# Designing a minibinder against RuvC

The site on this target combines two kinds of chemistry. Leucine, valine and methionine offer nonpolar surface, while glutamate, arginine and serine nearby need either polar partners or access to water. A binder has to cover the first kind without stranding the second.

The target is the crossover junction endodeoxyribonuclease RuvC from the Patescibacteria group, and the binder is a helical protein of 93 residues. Nothing here is measured: the structures are predicted, and each edit is judged by the score a prediction model gives the interface.

Target sequence: MRVLGVDPGFDRLGLAVVEGNPSKPTLVWSACVTPAKGSPEVRLAAVSAAVARAIKTYTPEVLAIEKLFFSTNRKTALKVGEARGAVLATAGAHELAVAEYSPQEVKLAVTGHGAADKTAIARMLPRLLTLPPKKRRDDELDAIAIALAGLSTPPR

Starting binder: SEEELRAFLRVLLRNHKAAKRIARRLLAKSKDPEERELFRMLIEQIRRFVRAAKRGASERELKYRLYFAQGLLGLLGIDTEDFVREVKKEAGE

Here is the predicted structure of the unmutated complex.
């Protein structure tokens, strides 16, 4: 099974493709994409284009995305919601099934602990996936973690 | 395989005490700090799985826990089938 994980952050887009057995996963590809600054429609078009390229290149069976949280910053929450909308619309345009995971489910899949912190996730990902030594941004690591949740519990 | 996962599930539900005893024995023999940490994590995950099952946790939560524990076995170089067989032997089955 092959899963595309997406972390639609405010300033950056995390993407990751994982495949294989949930207990022996393989990282196919990951990236952190910074959409061009500009009007909302230009930025959202860049988000959609990046997701579409990943779908076409890696032919995932499922797009995994984290469920929205209510944020203390309404402005940031709205922008993340817009990016998320672009991701979902792009998946729909490619007839790609979408599954949503809570942050607790993502943490549980990666660390065995639903209340794990960022440090625990960052420690476990290289071990689970045998990642080459590479500096990766948090958005990229979060996308990998989301993809692992999708690999473990794909939609029915 | 799903058959391996189901056998692992049954052993953790029925024989979790035997599973923990085996993991503790292997921990006691291990001298590699990383291997020792993985065994401690495995023992803790067996406990967490049983607690979650007793509390009526969702099938999704139990699958996350089961796959994570199976992944720990894989990192330790232990086949799930071999572990299941040893647990049953330890439990007298």
């Amino acid at each position: 099974m092959r899963v595309l994980g997406v972390d639609p952050g405010f300033d950056r887009l995390g993407l990751a493709v994982v495949e294989g057995n949930p207990s022996k996963p393989t990282l196919v590809w990951s990236a952190c994409v910074t959409p061009a600054k500009g009007s909302p429609e230009v930025r959202l078009a860049a988000v959609s284009a990046a997701v579409a390229r990943a779908i076409k290149t890696y032919t995932p069976e499922v797009l995994a995305i984290e469920k929205l949280f209510f944020s203390t910053n309404r402005k940031t929450a709205l922008k993340v919601g817009e990016a998320r909308g672009a991701v979902l619309a792009t998946a729909g345009a490619h007839e790609l099934a979408v599954a949503e995971y809570s942050p607790q489910e993502v943490k549980l899949a990666v660390t065995g602990h639903g209340a794990a912190d960022k440090t625990a996730i960052a420690r476990m990902l290289p071990r689970l996936l045998t990642l080459p030594p590479k500096k990766r941004r948090d958005d990229e690591l979060d996308a990998i973690a989301i993809a692992l949740a999708g690999l473990s519990t794909p939609p029915r | 395989s799903e058959e391996e996962l189901r056998a692992f599930l049954r052993v953790l539900l029925r024989n979790h005490k035997a599973a923990k005893r085996i993991a503790r024995r292997l921990l006691a023999k291990s001298k590699d700090p990383e291997e020792r940490e993985l065994f401690r994590m495995l023992i803790e995950q067996i406990r967490r799985f049983v607690r979650a099952a007793k509390r009526g946790a969702s099938e999704r939560e139990l699958k996350y826990r089961l796959y994570f524990a199976q992944g720990l076995l894989g990192l330790l170089g232990i086949d799930t089938e071999d572990f299941v067989r040893e647990v049953k032997k330890e439990a007298g089955e």

In the starting model, the binder's helix 4 lies across the target from Glu105 to Gly112 and also reaches Pro22, Ser152 and Thr153. Binder helix 3 meets the target's His113, Met124 and Arg127. Each round edits the current lead, initially this starting design, and is compared with it. Edited residues always belong to the binder.

## Round 1: Phe68 to Met

Changing Phe68 to Met gives a design that is far inferior by the score. In the current lead, this helix 4 ring rests against the target's Val110, Thr111, Gly112 and Met124. With methionine, the model cannot place the binder reliably. Both side chains are nonpolar, so the patch probably needs the broad, rigid face of a ring, which a flexible chain lacks. Phe68 stays.

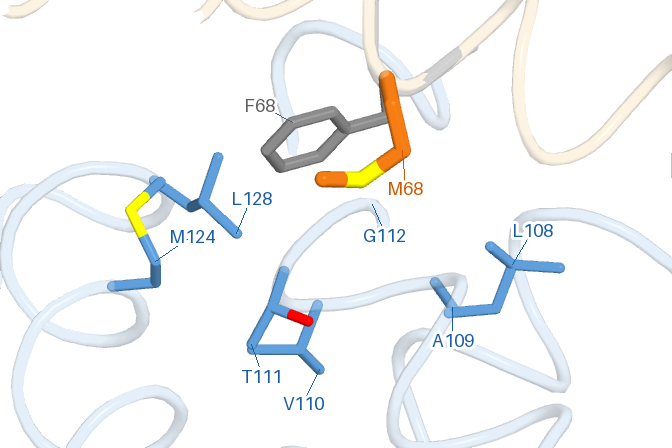
Phe68 to Met, with the variant laid onto the earlier design's pose near target Val110, Thr111, Gly112 and Met124 (old side chain gray, new one orange, target residues blue). The close-ups each come from a single predicted structure, whose polar contacts are dashed; the text goes by what most predictions agree on, which may be fewer bonds.

## Round 2: Tyr64 to Ile and Gly71 to Met

Tyr64 to Ile and Gly71 to Met, both in helix 4, are together superior by the score. Ile64 keeps the tyrosine's packing on the target's Glu105, Leu108, Ala109 and Thr153, but gives up Ala149, Ser152 and a hydrogen bond to Thr153. Gly71 only grazed target Ser23, whereas Met71 reaches Pro25, Leu128 and Leu148.

Elsewhere, binder Arg60 gains a hydrogen bond to the backbone of target Glu100, and binder Gln70 loses one to Ser23. Covering more nonpolar surface with Met71 is a plausible source of the gain, though neither edit is tested alone. Both enter the current lead.

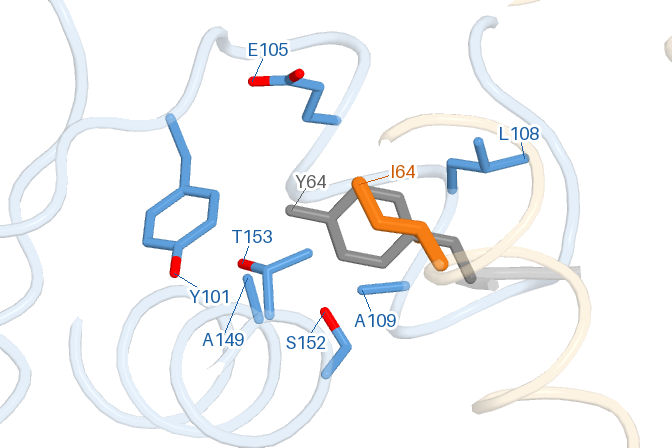
Tyr64 to Ile beside target Glu105, Leu108, Ala109 and Thr153.

## Round 3: Ile64 to Gln, Tyr67 to Leu and Phe68 to Trp

The combination of Ile64 to Gln, Tyr67 to Leu and Phe68 to Trp is inferior by a wide margin, and yields no dependable pose. All three sit on the contact face of helix 4, where Tyr67 had leaned on the target's Pro22, Leu151 and Ser152. Glutamine brings a polar amide to a spot beside target Leu108 and Ala109, and tryptophan may be too bulky for the phenylalanine's patch. The damage cannot be assigned to one edit, and none is kept.

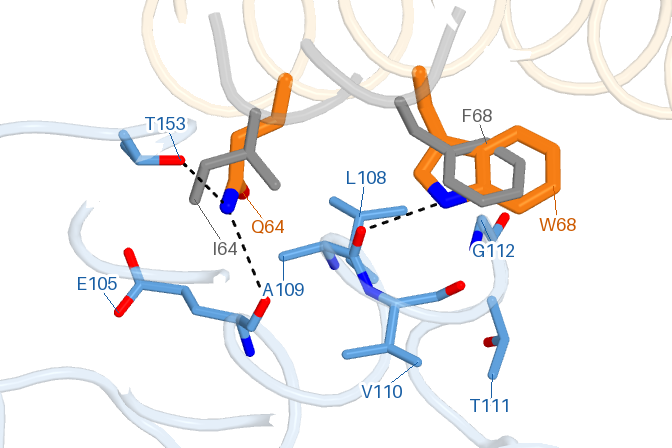
Phe68 to Trp and Ile64 to Gln, with target Glu105, Leu108, Ala109, Val110, Thr111 and Gly112.

## Round 4: Phe68 to Val

On its own, Phe68 to Val is greatly inferior by the score. In the current lead the ring spans the target's Val110, Thr111, Gly112, Met124 and now Leu128; with valine, the binder's placement becomes uncertain. A short, branched side chain presumably cannot bridge those residues, so Phe68 is retained.

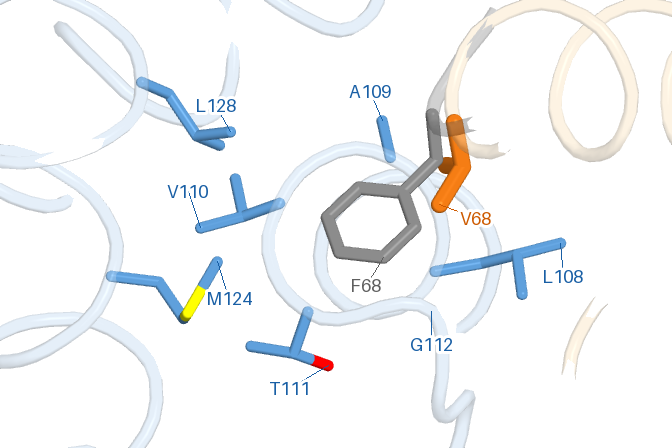
Phe68 to Val near target Val110, Thr111, Gly112, Met124 and Leu128.

## Round 5: Tyr67 to Ala

Tyr67 to Ala proves superior by the score. Alanine still touches the target's Pro22 and Ser152 but no longer reaches Leu151, and binder Met71 loses its contact with Pro25. Since contacts are only lost, they do not explain the gain. One possibility is that a methyl group lets helix 4 settle more comfortably here than a large ring does; alanine also favors helices. Ala67 joins the current lead.

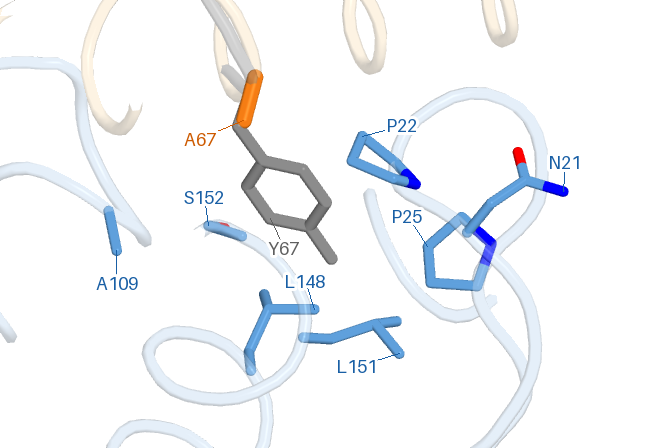
Tyr67 to Ala beside target Pro22, Leu151 and Ser152.

## Round 6: Glu4 to Asp and Ile64 to Leu

Glu4 to Asp with Ile64 to Leu leaves the score about level. Position 4, in helix 1, has no lasting contact with the target in either form. Leu64 meets the same target residues as isoleucine: Glu105, Leu108, Ala109 and Thr153. This spot appears to accept either branching pattern in an aliphatic side chain of this size. The current lead is unchanged.

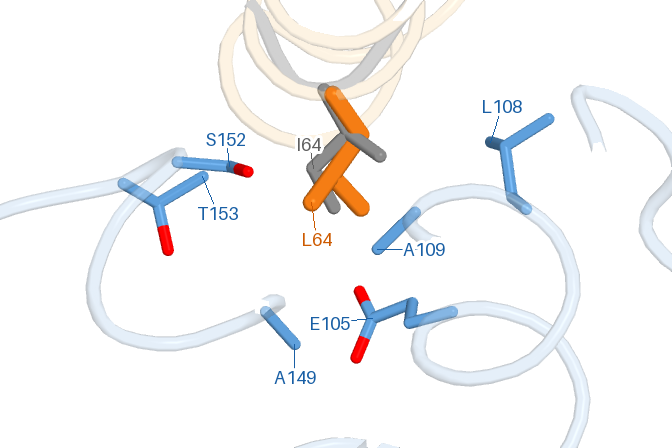
Ile64 to Leu against target Glu105, Leu108, Ala109 and Thr153.

## Round 7: Glu2 to Arg, Glu37 to Pro and Phe68 to Leu

With Glu2 to Arg, Glu37 to Pro and Phe68 to Leu, the design is inferior by the score. Arg2, near the binder's N terminus, only brushes target Arg156. Pro37 gives up the glutamate's salt bridge to target Arg127 and may distort helix 3. Leu68 retains only target Leu128, leaving Val110, Thr111, Gly112 and Met124 behind, and binder Gln45 comes off Gly112.

The shrunken footprint at 68 fits the earlier single edits there, although the proline could contribute too. All three edits are dropped.

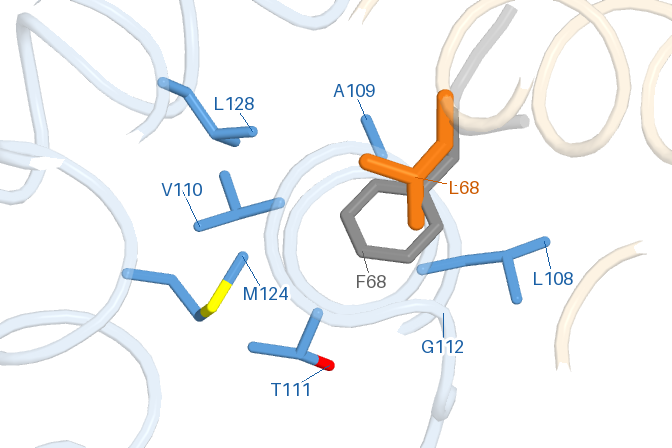
Phe68 to Leu among target Val110, Thr111, Gly112, Met124 and Leu128.

## Round 8: Glu34 to Tyr, Ile64 to Tyr and Gly74 to Tyr

Glu34 to Tyr, Ile64 to Tyr and Gly74 to Tyr make a sharply inferior design, for which the model settles on no trustworthy arrangement. Glu34, in helix 3, had formed a salt bridge with target Arg127, which tyrosine cannot do. Gly74, in helix 4, lay just within reach of target Ser23, where a ring might not fit. Tyr64 was compatible with the starting pose, so it is a less obvious suspect, but the edits are not separated. None carries forward.

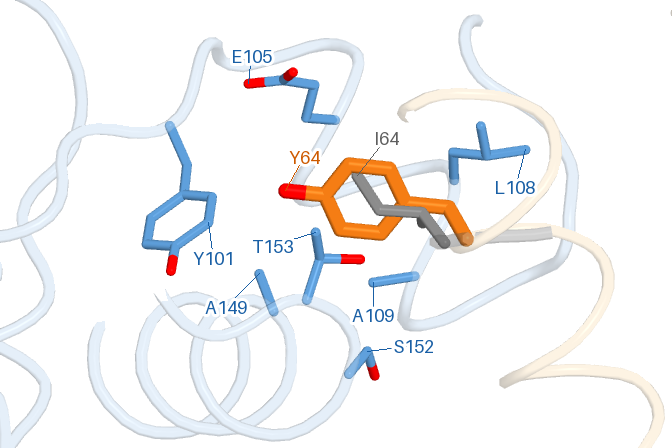
Ile64 to Tyr near target Glu105, Leu108, Ala109, Ser152 and Thr153.

## Round 9: His16 to Glu, Lys63 to Gln and Leu75 to Ala

His16 to Glu, Lys63 to Gln and Leu75 to Ala come out superior by the score. Position 16, in helix 2, stays clear of the target. In helix 4, Lys63 had held a positive charge near target Arg156, while neutral Gln63 lightly touches Ser152 and Thr153.

Ala75 largely withdraws from target Arg127. Binder Leu38 now packs there, and binder Glu37 loses its salt bridge to that arginine. The binder's Gln70 and Thr80 each gain a hydrogen bond to target Ser23. Relief of charge repulsion and this repacking are both reasonable explanations, and they cannot be told apart. All three edits pass into the current lead.

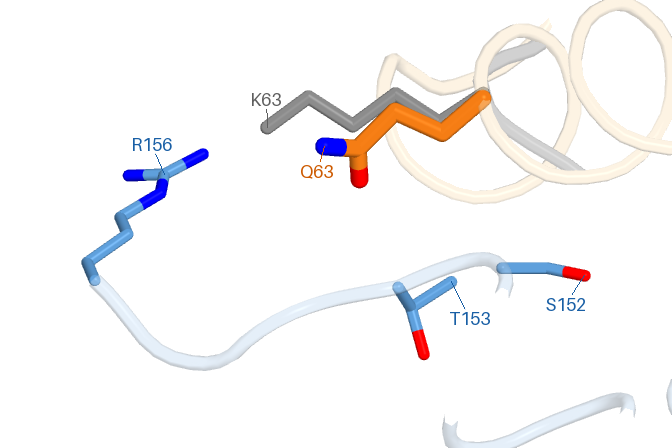
Lys63 to Gln beside target Ser152, Thr153 and Arg156.

## Round 10: Leu38 to Ile, Arg48 to Gln and Arg60 to Gln

The score hardly moves with Leu38 to Ile, Arg48 to Gln and Arg60 to Gln. In helix 3, Ile38 loses the packing on target Arg127, and Gln48 loses the hydrogen bond and packing with target His113. In helix 4, Gln60 still lies against the target's Tyr101 and Glu105, but trades the salt bridge to Glu105 for a hydrogen bond and drops the link to Glu100. Binder Glu37 regains its salt bridge to Arg127.

The lost contacts seem individually modest, perhaps because water competes for the polar ones, or the regained bridge may offset them. The edits are not adopted.

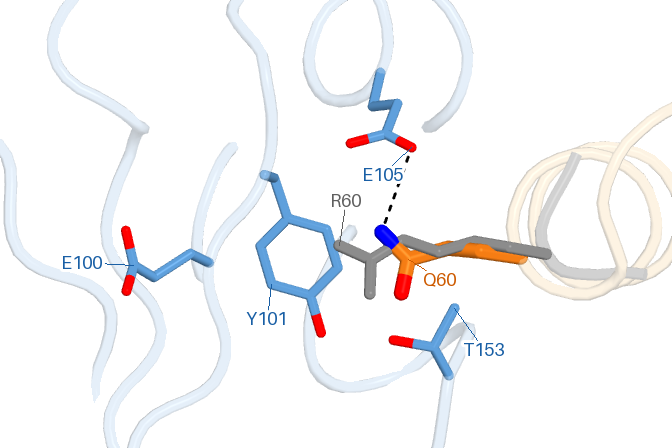
Arg60 to Gln near target Glu100, Tyr101 and Glu105.

## Round 11: Phe68 to Val and Met71 to Trp

Pairing Phe68 to Val with Met71 to Trp is far inferior by the score. Val68 touches only target Ala109. Trp71 keeps methionine's contacts with the target's Leu128 and Leu148, spreads onto Ser23, Pro25, Leu151 and Ser152, and hydrogen bonds to the backbone of Pro22. Both binder hydrogen bonds to Ser23 disappear.

Valine alone was already very costly, so this says little about tryptophan at 71, except that its wider footprint does not make up for the missing ring at 68. The current lead stands.

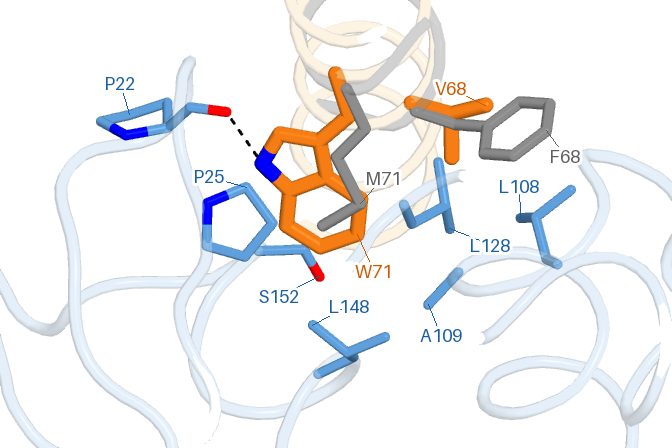
Met71 to Trp and Phe68 to Val, with target Pro22, Pro25, Ala109, Leu128 and Leu148.

## Round 12: Lys20 to Leu and Ala67 to Tyr

Lys20 to Leu plus Ala67 to Tyr is inferior by the score. Position 20, in helix 2, is away from the interface before and after. Tyr67 adds target Leu151 to alanine's contacts, but binder Met71 loses target Leu148, and Gln70 and Thr80 lose their hydrogen bonds to target Ser23. Together with round 5, this suggests that the ring keeps its neighbors from seating well. Neither edit is kept.

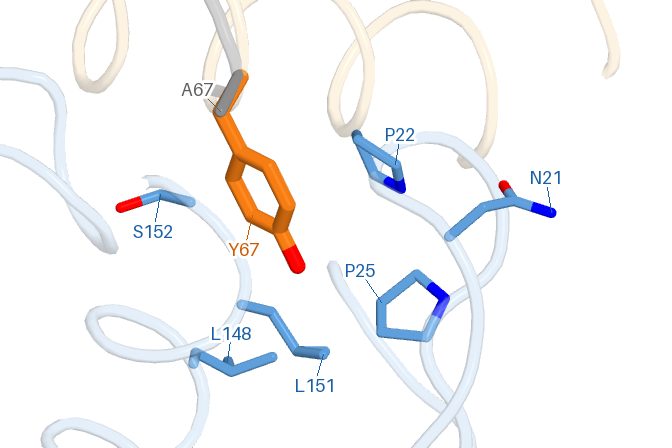
Ala67 to Tyr beside target Pro22, Leu148, Leu151 and Ser152.

## Round 13: Arg60 to Asn

Arg60 to Asn is about even with the current lead. Arginine's contacts with the target's Glu100, Tyr101 and Glu105, including the salt bridge, shrink to a hydrogen bond with Glu105. Binder Arg48 also loses its hydrogen bond to His113, while Glu37 pairs with Arg127 again. As with glutamine, a neutral polar group appears sufficient at 60. Arg60 remains.

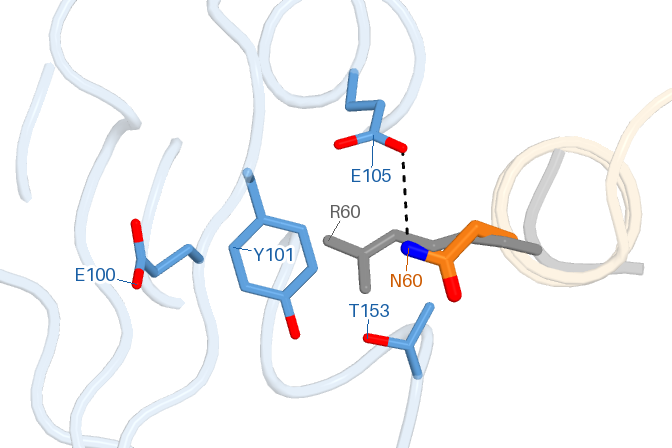
Arg60 to Asn near target Glu100, Tyr101 and Glu105.

## Round 14: Glu34 to Asp, Leu38 to Met and Gln45 to Asn

Glu34 to Asp, Leu38 to Met and Gln45 to Asn, all in helix 3, are neither superior nor inferior by the score. Asp34 keeps the salt bridge to target Arg127, though not the backbone hydrogen bond, and binder Glu37 adds another bridge. Met38 packs on the arginine as leucine did. The shorter Asn45 no longer reaches target Gly112. Preserving charge and nonpolar cover around Arg127 may be enough. The current lead is retained.

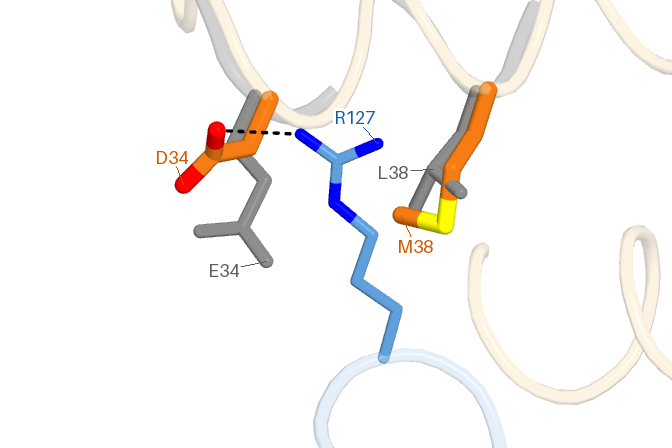
Glu34 to Asp and Leu38 to Met beside target Arg127.

## Round 15: Met41 to Ile

Met41 to Ile makes no appreciable difference to the score. Either side chain reaches from helix 3 to target Met124, so this contact probably depends more on nonpolar character than on exact shape. Met41 stays.

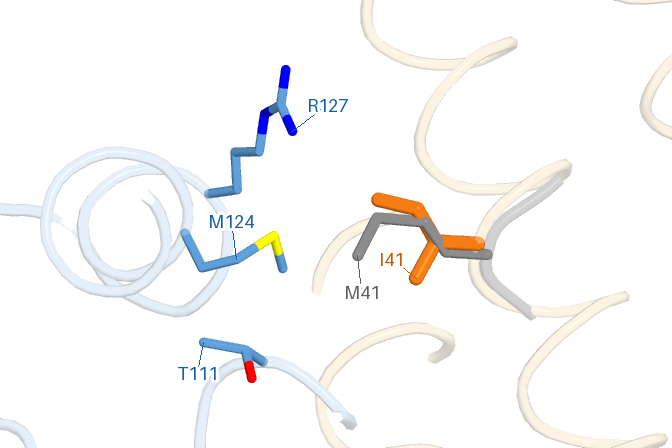
Met41 to Ile near target Thr111, Met124 and Arg127.

## Round 16: Leu38 to Met and Glu59 to Asp

Leu38 to Met with Glu59 to Asp scores much like the current lead. Met38 again preserves the packing on target Arg127. In helix 4, the shorter Asp59 loses the glutamate's salt bridge to target Arg156, which suggests that this pair contributes little. Neither edit is taken up.

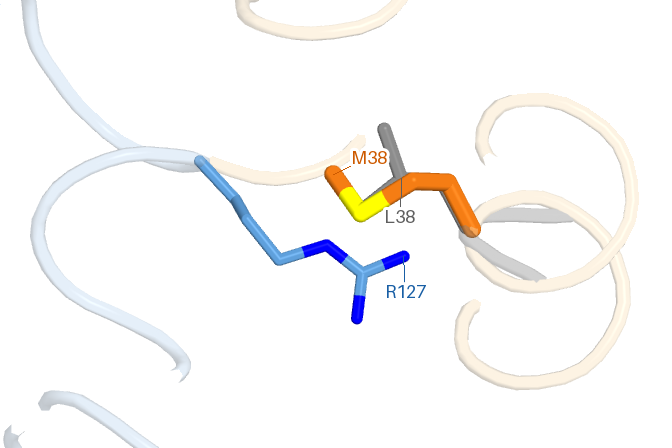
Leu38 to Met beside target Arg127.

## The resulting design

The best design overall is the one from round 9. It carries His16 to Glu, Lys63 to Gln, Tyr64 to Ile, Tyr67 to Ala, Gly71 to Met and Leu75 to Ala. It is far superior to the start by the score, and its interface is predicted with confidence.

Final binder: SEEELRAFLRVLLRNEKAAKRIARRLLAKSKDPEERELFRMLIEQIRRFVRAAKRGASERELQIRLAFAQMLLGALGIDTEDFVREVKKEAGE

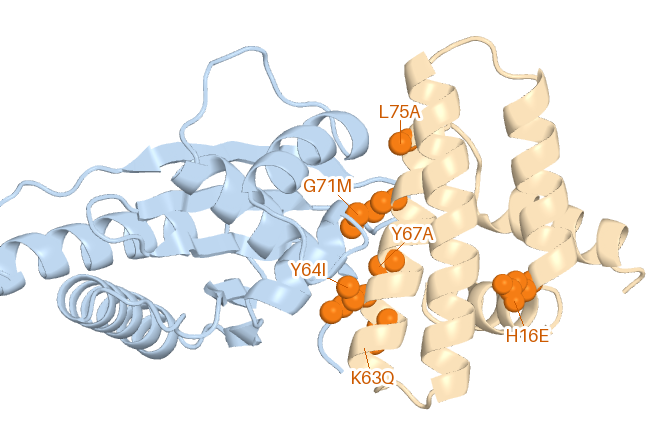
The whole final complex, with the target pale blue, the binder pale orange and the side chains that differ from the start as orange spheres.

## What this target wants from a binder

The predictions favor a largely nonpolar face on binder helix 4, centered on Phe68 against the target's Val110, Thr111, Gly112, Met124 and Leu128. Every variant that replaces this ring is inferior, with the clearest evidence for methionine and valine. Beside it, they favor isoleucine or leucine at 64 over target Leu108 and Ala109, a small alanine at 67 against Pro22 and Ser152, and methionine at 71 reaching Leu128 and Leu148. The support for 64 and 71 comes from combined edits.

The surrounding positions are more forgiving in the models. Binder position 60 accepts arginine or a neutral amide facing target Glu105, and 41 accepts methionine or isoleucine against Met124. Target Arg127 is well served by an acid at 34 and leucine or methionine at 38. The best design also has neutral Gln63 near target Arg156, a small Ala75, and hydrogen bonds from Gln70 and Thr80 to Ser23, though their separate contributions are unknown.

The predictions argue against replacing Phe68 or putting tyrosine at 67. Proline in helix 3, glutamine at 64 and tyrosine at 34 or 74 deserve caution, but appear only alongside other suspect edits. More contact does not by itself mean better predicted binding: at 67, the side chain that touches less of the target is the one favored.